Interviewer: What surface does this antibody Fv cover?

Designer: A mostly helical face of a bacterial helix-turn-helix transcriptional regulator. Structures and outcomes alike come from computer predictions, not measurements.

Interviewer: The target is: MVNISKLKGIIVEKGYTQEALASEIGIDKSTFYRKIKNGGSFSIGEANAIVRAINLTRDEAVSIFFAETVA

The starting design, numbered sequentially along each chain, is: VH: QVQLVQSGAEVKKPGSSVKVSCKASGGTSSNYNISWVRQAPGQGLEYLGEVNIKNGRANYNKKFKGRVTITADKSTSTAYMELSSLRSEDTAVYYCARSSEESAWDLFSIKYWGQGTMVTVSS VL: DVVMTQSPLSLPVTLGQPASISCRSSQSLVVAPDFTFLNWFQQRPGQSPRRLIYKASNRDSGVPDRFSGSGSGTDFTLKISRVEAEDVGVYYCMQPLQNLLTFGQGTKLEIK

A model of the two together, with the target as the first chain:
């Protein structure tokens, strides 16, 4: 499960826009926005690319992309 | 098969610099980190820092602040580690290493290791 | 910084007998039930390290099932159920929880 609120917040905290991040990970911005709107429907490869692009810590990445225990 | 091939052994004088290369090949990802870990003779493993091969962003162990520079060349899939102001205690085998991309969990771990590069600092 | 402390640092073992190596971290490495940031590496004499265990208890591909990892929170154990001659080397625990990766001091396993 993806914690979308935390993902949006940390993108801004790391100095990115969703558009800039989408460009860096190689998907178009409309696709990125749609995946955000649809509950974070990122593939594992896309999640890995986000983690590396904005340099998430391991704790941050787990809390965002593997939030099953929060629900 | 992920492979990491490092440049050859170096003998250096105190006060000089060394630059070690690590060429990555294989695997299915073009977006990964290369970590640098050293091991002094008879000693344990010590992390120096890492760089993302795709975007060139680096993170450093604060212990080496100002002496270590880690860079990447995306076009050749090669990472570099440069250590300046060398001392005798910098004599070590320097390893590069990278994560597996087989699961989301593995992107944070070190799995694949280079063969190591012996750097000897002696007067 | 997360400090990793191994014991023992030297471990002489008789062939065919079990071996147990302890690793303690200065802070919890568990961030969720299935996400523990603890790896074990083996370094045979003259070789590069090799990963044995990830996520505290998962064996890497090609690692014999006589190796097992366990533990939670701050206390972790690597066990070898029956030590073989090829198991000689130094074993390290490592945490990738923070951007600063840290290793234990190493445990040298020897056949006595």
């Amino acid at each position: 499960m993806v914690n979308i609120s935390k993902l949006k917040g940390i993108i801004v905290e790391k100095g990115y826009t969703q558009e800039a991040l989408a460009s860096e990970i190689g998907i178009d911005k409309s696709t990125f926005y749609r995946k955000i709107k649809n509950g974070g429907s990122f593939s594992i490869g896309e999640a890995n690319a986000i983690v590396r692009a904005i340099n998430l810590t391991r704790d941050e990445a787990v809390s965002i992309f593997f939030a099953e225990t929060v629900a | 098969q992920v492979q990491l091939v490092q440049s050859g052994a170096e003998v250096k004088k105190p006060g000089s610099s060394v630059k070690v290369s690590c060429k990555a090949s294989g695997g299915t990802s073009s977006n990964y980190n290369i970590s640098w870990v050293r091991q002094a003779p008879g000693q344990g493993l010590e992390y120096l820092g890492e760089v993302n091969i795709k975007n060139g962003r680096a993170n450093y162990n604060k212990k080496f602040k100002g002496r270590v520079t880690i860079t990447a060349d995306k076009s050749t899939s090669t990472a570099y580690m440069e250590l300046s102001s060398l001392r005798s205690e910098d004599t070590a085998v320097y390893y590069c290493a990278r994560s597996s991309e087989e699961s989301a969990w593995d992107l944070f771990s070190i799995k694949y290791w280079g063969q190591g590069t012996m750097v000897t600092v002696s007067s | 910084d997360v400090v990793m402390t191994q014991s023992p640092l030297s471990l002489p073992v008789t062939l065919g007998q079990p071996a147990s190596i302890s690793c303690r971290s200065s802070q919890s490495l568990v961030v969720a039930p299935d996400f523990t940031f603890l790896n074990w590496f083996q370094q045979r004499p003259g070789q590069s390290p090799r990963r044995l265990i990830y996520k505290a208890s998962n064996r890497d591909s090609g690692v014999p099932d006589r190796f097992s990892g366990s533990g939670s929170g701050t206390d972790f154990t690597l066990k070898i159920s029956r030590v073989e001659a090829e198991d000689v080397g130094v074993y390290y625990c490592m945490q990738p929880l923070q951007n600063l990766l840290t290793f234990g001091q190493g445990t040298k396993l020897e056949i006595k």

In the model, does heavy-chain N31->E/S99->W, in CDR-H1 and CDR-H3, tighten or loosen the complex?

Designer: The starting design has no reliable placement, so its contacts are unknown. The modelled complex loosens and stays uncertain.

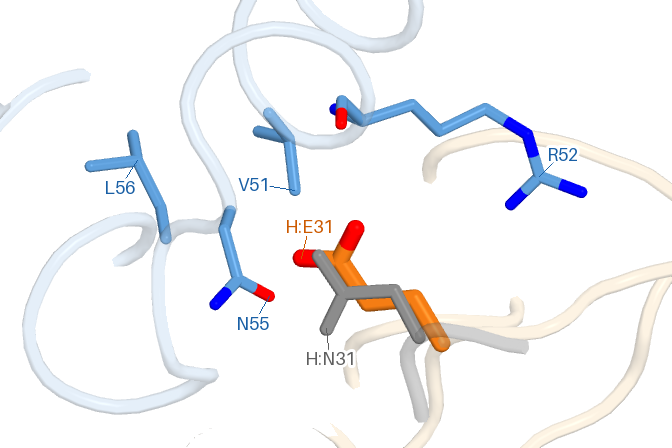
Heavy-chain N31->E overlaid near target R52 and N55, with the old side chain gray, the new orange and the target blue. These views use one predicted model apiece and draw its polar contacts as dashes; some don't hold up in repeat predictions, and the text doesn't count them.

Interviewer: What's the verdict on heavy-chain E50->K/light-chain F37->Q, in CDR-H2 and CDR-L1?

Designer: Unfavourable, with weaker predicted binding. A charge reverses and a ring disappears; either could matter.

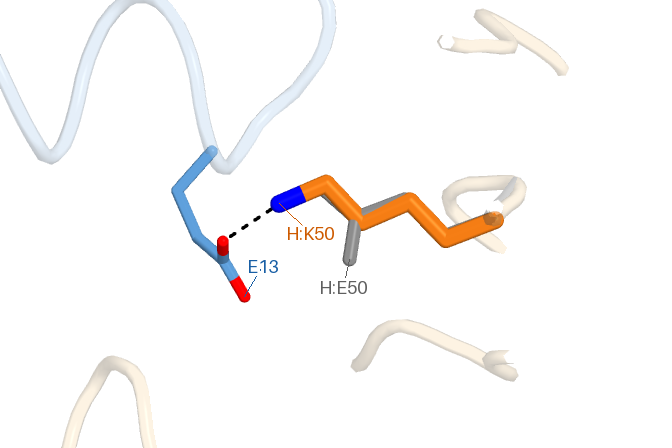
Heavy-chain E50->K overlaid near target E13.

Interviewer: Is binding enhanced by heavy-chain E50->R/R57->Y, both in CDR-H2?

Designer: No, predicted binding is diminished. Both mutants with a positive residue at 50 lose, hinting that the acid is useful.

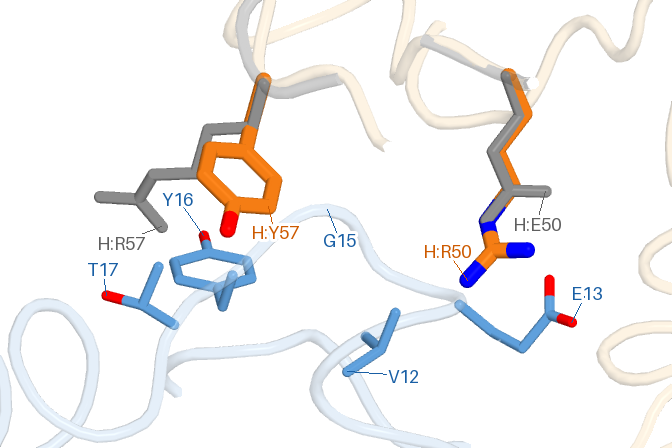
Heavy-chain E50->R/R57->Y overlaid near target E13 and Y16.

Interviewer: Does heavy-chain E101->D/F108->H, in CDR-H3, tighten or loosen the complex?

Designer: It loosens the modelled complex. The acid is shorter and the ring more polar, but no dependable structure explains the loss.

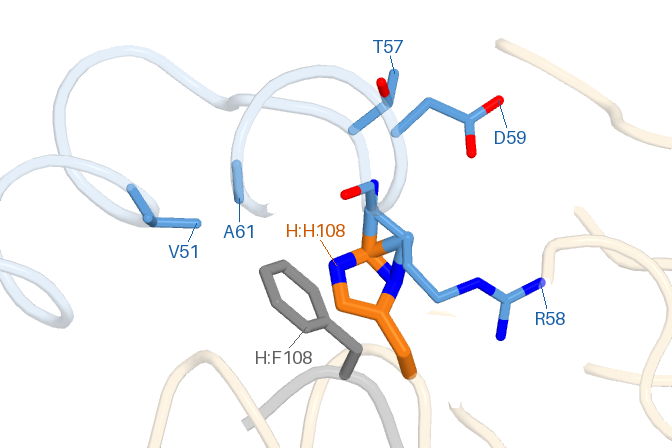
Heavy-chain F108->H near target R58 and A61.

Interviewer: What's the verdict on heavy-chain R57->K/S99->G?

Designer: Neutral. Predicted binding is about the same with these smaller residues, so the starting design remains the parent sequence.

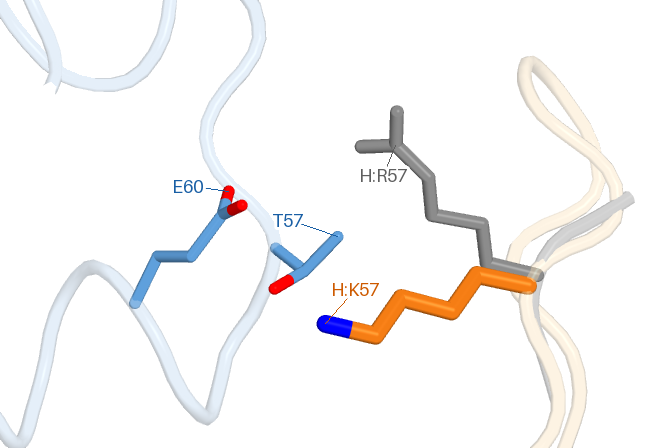
Heavy-chain R57->K overlaid near target T57 and E60.

Interviewer: Is binding enhanced by heavy-chain N55->I/E101->D, in CDR-H2 and CDR-H3?

Designer: No, essentially unaltered in the prediction. A hydrophobic residue and a shorter acid leave the placement unresolved.

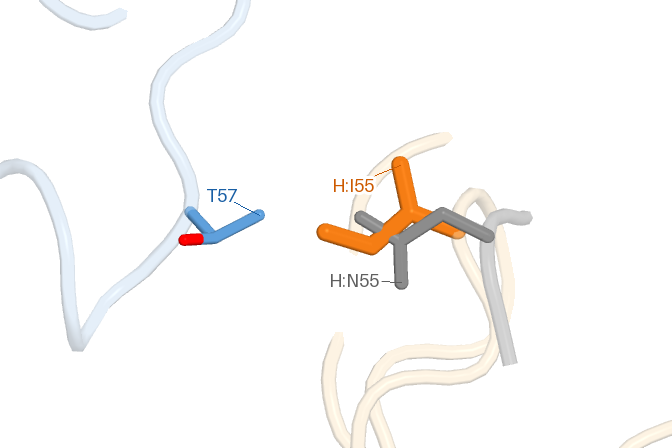
Heavy-chain N55->I overlaid near target T57.

Interviewer: Does heavy-chain S103->F/light-chain F37->Y tighten or loosen the complex?

Designer: It loosens the modelled complex. CDR-H3 gains a ring and CDR-L1 a hydroxyl, with no trustworthy contacts to interpret.

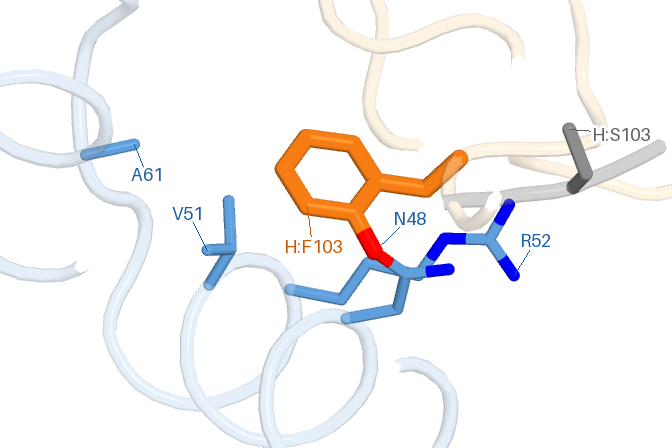
Heavy-chain S103->F overlaid near target N48 and R52.

Interviewer: What's the verdict on heavy-chain N55->H/light-chain P96->S, the latter in CDR-L3?

Designer: Very favourable: predicted binding improves greatly, and this becomes the parent sequence. In a now credible complex, the histidine hydrogen-bonds to the target's A53 backbone and rests against target N55. The serine only grazes target R58, though removing proline may relax the loop. Either swap could be responsible.

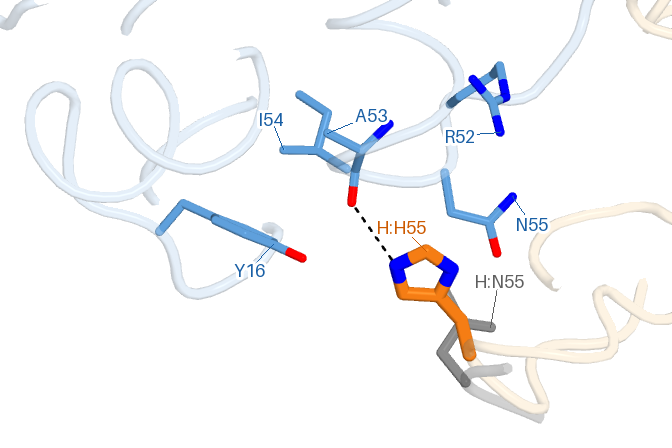
Heavy-chain N55->H overlaid near target A53 and N55.

Interviewer: Is binding enhanced by heavy-chain A104->H/light-chain Q98->R?

Designer: The alanine brushes target I44 and N48, the glutamine target R58 and D59. Yes, predicted binding is enhanced, and both swaps stay. The histidine packs against I44 and bonds to N48 through its backbone, while heavy-chain N31 meets target R52. The arginine's contacts stay faint, though its charge may suit D59.

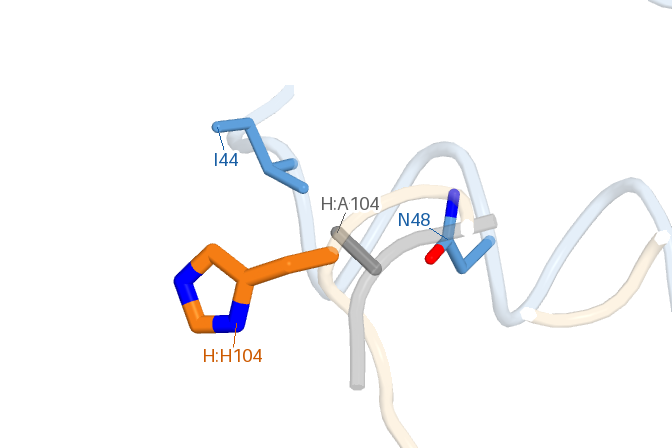
Heavy-chain A104->H near target I44 and N48.

Interviewer: Does heavy-chain H55->Y/light-chain R98->K tighten or loosen the complex?

Designer: The histidine holds target A53 and N55; the arginine skims R58 and D59. The modelled complex loosens sharply. Both replacements keep those contacts, leaving the loss unexplained.

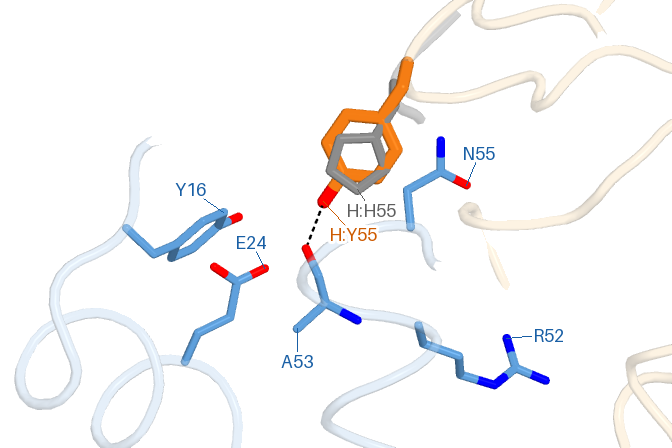
Heavy-chain H55->Y near target A53 and N55.

Interviewer: What's the verdict on heavy-chain S100->V/light-chain R98->N?

Designer: The serine's backbone bonds to target R52, and the arginine is peripheral. Unfavourable, with much weaker predicted binding. Valine makes no lasting contact, asparagine remains peripheral, and heavy-chain W105 meets target I44 but loses its bond to N48. The branched valine may distort CDR-H3.

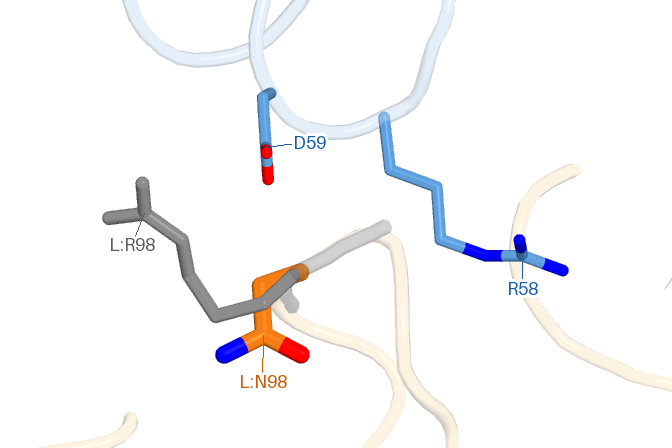
Light-chain R98->N near target R58 and D59.

Interviewer: Is binding enhanced by heavy-chain W105->Y/light-chain D60->A?

Designer: The tryptophan lies against target A47, N48, V51, F65 and F66; the CDR-L2 aspartate has no stable contact. No, predicted binding is diminished. Tyrosine packs only against target I44, and alanine stays uninvolved. The smaller ring probably cannot fill that largely hydrophobic patch.

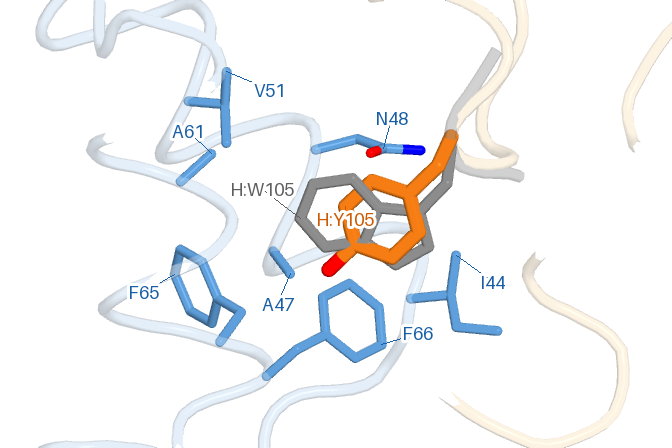
Heavy-chain W105->Y near target I44, V51 and F65.

Interviewer: Does heavy-chain E102->D/S103->R tighten or loosen the complex?

Designer: The glutamate's backbone bonds to target R52; the serine grazes I44, G45 and N48. The modelled complex tightens, making this the parent sequence. Both new residues touch only lightly, but heavy-chain H55, S99 and L107 gain hydrogen bonds with target R52, suggesting the loops settle better around it.

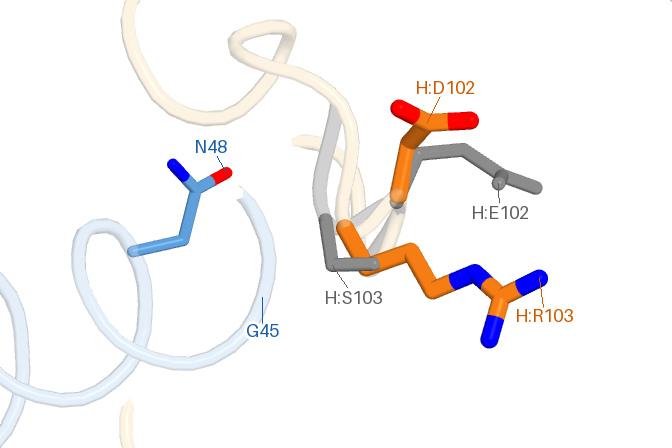
Heavy-chain E102->D/S103->R near target G45 and N48.

Interviewer: What's the verdict on heavy-chain H104->G/light-chain N99->D?

Designer: The histidine covers target I44; the asparagine hydrogen-bonds with target R58 and D59. Unfavourable, with weaker predicted binding. Glycine scarcely reaches I44. Aspartate adds a bond to target T57 but sits beside the negative D59, so repulsion and lost packing may both contribute.

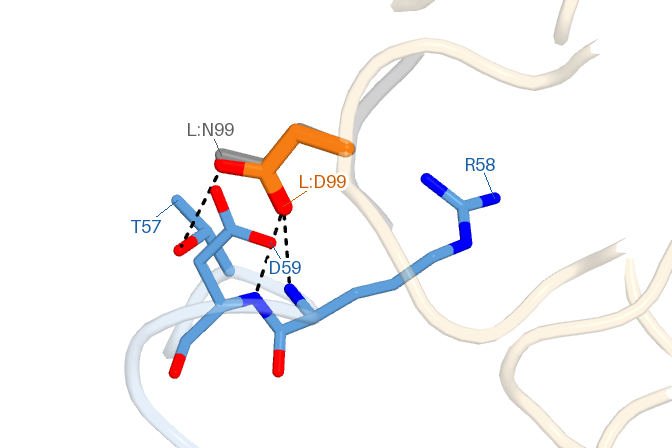
Light-chain N99->D near target T57, R58 and D59.

Interviewer: Is binding enhanced by heavy-chain W105->Y/light-chain L97->M?

Designer: The tryptophan fills its hydrophobic patch, and the leucine rests on target V62. No, predicted binding is greatly diminished. Tyrosine holds no steady contact, methionine touches only lightly, and heavy-chain R103 approaches the like-charged target R52. Losing tryptophan again looks costly, though neither mutant isolates it.

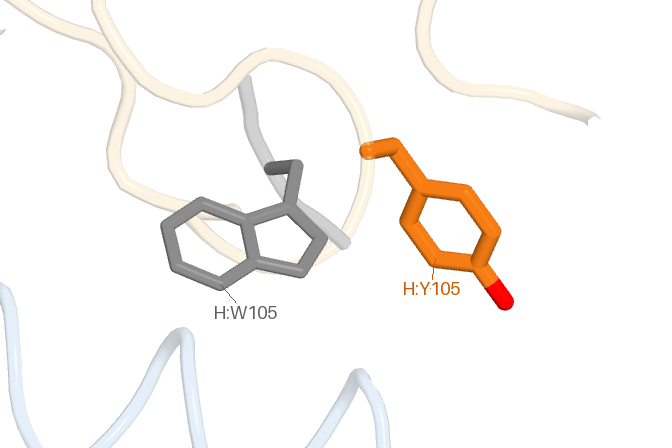
Heavy-chain W105->Y overlaid, with no target residue near enough to draw.

Interviewer: Does heavy-chain Y32->M/light-chain F35->W, in CDR-H1 and CDR-L1, tighten or loosen the complex?

Designer: The tyrosine brushes target R52; the phenylalanine packs against target I44 and F66. The modelled complex loosens markedly. Tryptophan keeps that packing, but methionine disengages, and heavy-chain N31, H55 and S99 lose contacts with R52, which may explain the drop.

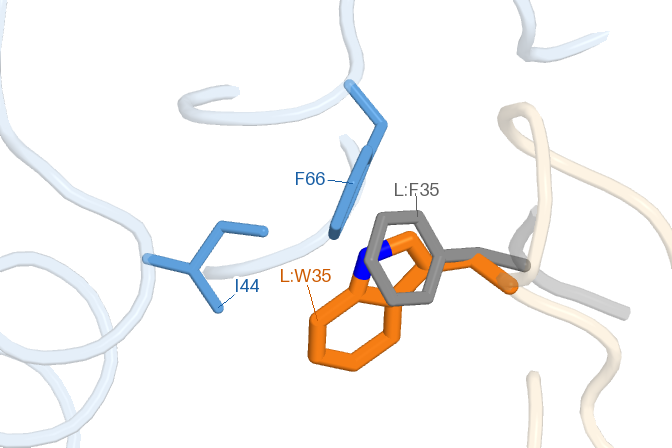
Light-chain F35->W near target I44 and F66.

Interviewer: What's the verdict on heavy-chain H104->S/light-chain N99->Y?

Designer: These residues engage target I44 and the R58–D59 stretch, respectively. Very unfavourable: predicted binding is far weaker, and the placement becomes unreliable. Tyrosine may be too bulky there, and serine too small to cover I44.

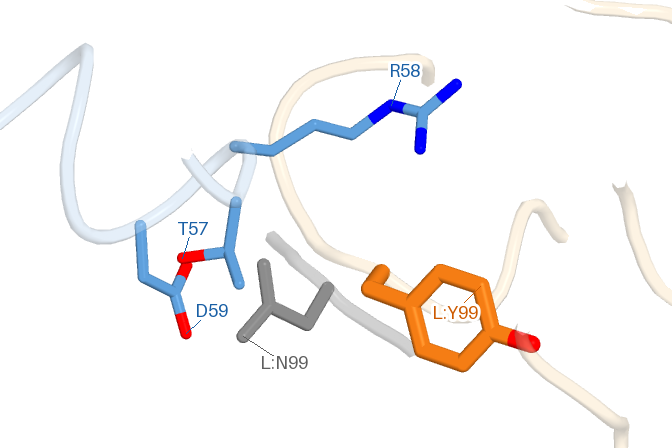
Light-chain N99->Y near target T57, R58 and D59.

Interviewer: Is binding enhanced by light-chain V31->T/R98->A?

Designer: The CDR-L1 valine leans on target F66; the arginine skims R58 and D59. No, predicted binding is greatly diminished. Threonine meets target F66 and T69, and alanine keeps the faint contacts, but heavy-chain H104 loses its packing on target I44, and heavy-chain W105 its bond to N48. The damage may be indirect.

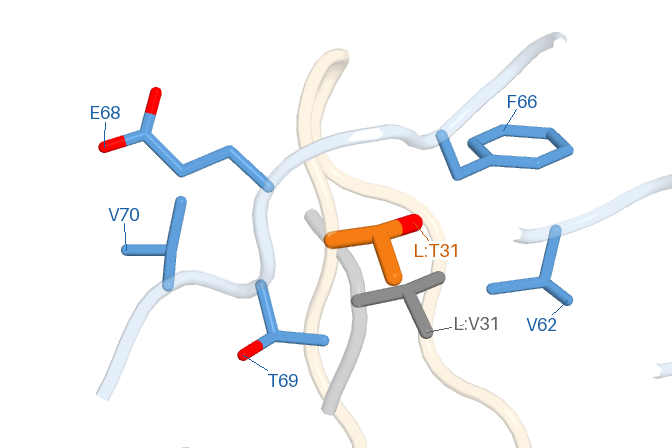
Light-chain V31->T near target F66 and T69.

Interviewer: Which design comes out best?

Designer: The one carrying heavy-chain N55->H/E102->D/S103->R/A104->H and light-chain P96->S/Q98->R. It has a confidently modelled interface and far better predicted binding than the start.

Its sequence is: VH: QVQLVQSGAEVKKPGSSVKVSCKASGGTSSNYNISWVRQAPGQGLEYLGEVNIKHGRANYNKKFKGRVTITADKSTSTAYMELSSLRSEDTAVYYCARSSEDRHWDLFSIKYWGQGTMVTVSS VL: DVVMTQSPLSLPVTLGQPASISCRSSQSLVVAPDFTFLNWFQQRPGQSPRRLIYKASNRDSGVPDRFSGSGSGTDFTLKISRVEAEDVGVYYCMQSLRNLLTFGQGTKLEIK

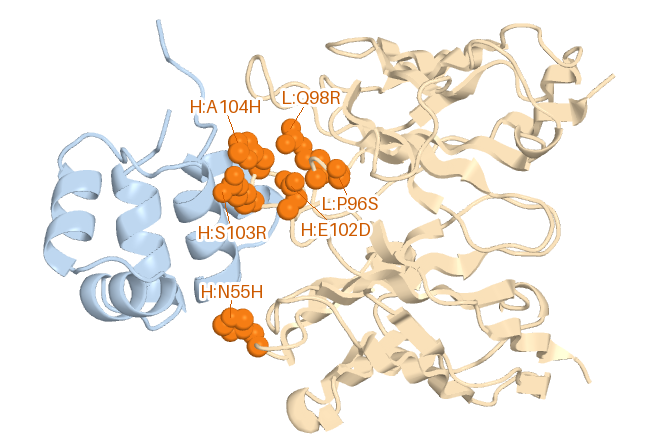
The final complex, target pale blue and binder pale orange, with changed side chains as orange spheres.

Interviewer: What does this target want from a binder?

Designer: The predictions favour hydrophobic cover: heavy-chain W105 over target V51, F65 and F66, heavy-chain L107 and F108 alongside, and light-chain V31, F35 and L97 across target I44, V62 and F66. They also favour histidines at heavy-chain 55 and 104, hydrogen bonds around target R52, a neutral amide at light-chain 99, and an acid at heavy-chain 50, which forms a salt bridge with target R58.

Because the swaps come in pairs, individual roles are inferences. Still, the predictions argue against shrinking heavy-chain W105 or H104, making heavy-chain 50 positive, or placing an acid beside target D59. They also favour keeping light-chain R98: despite its faint contacts, every mutant replacing it fares far worse.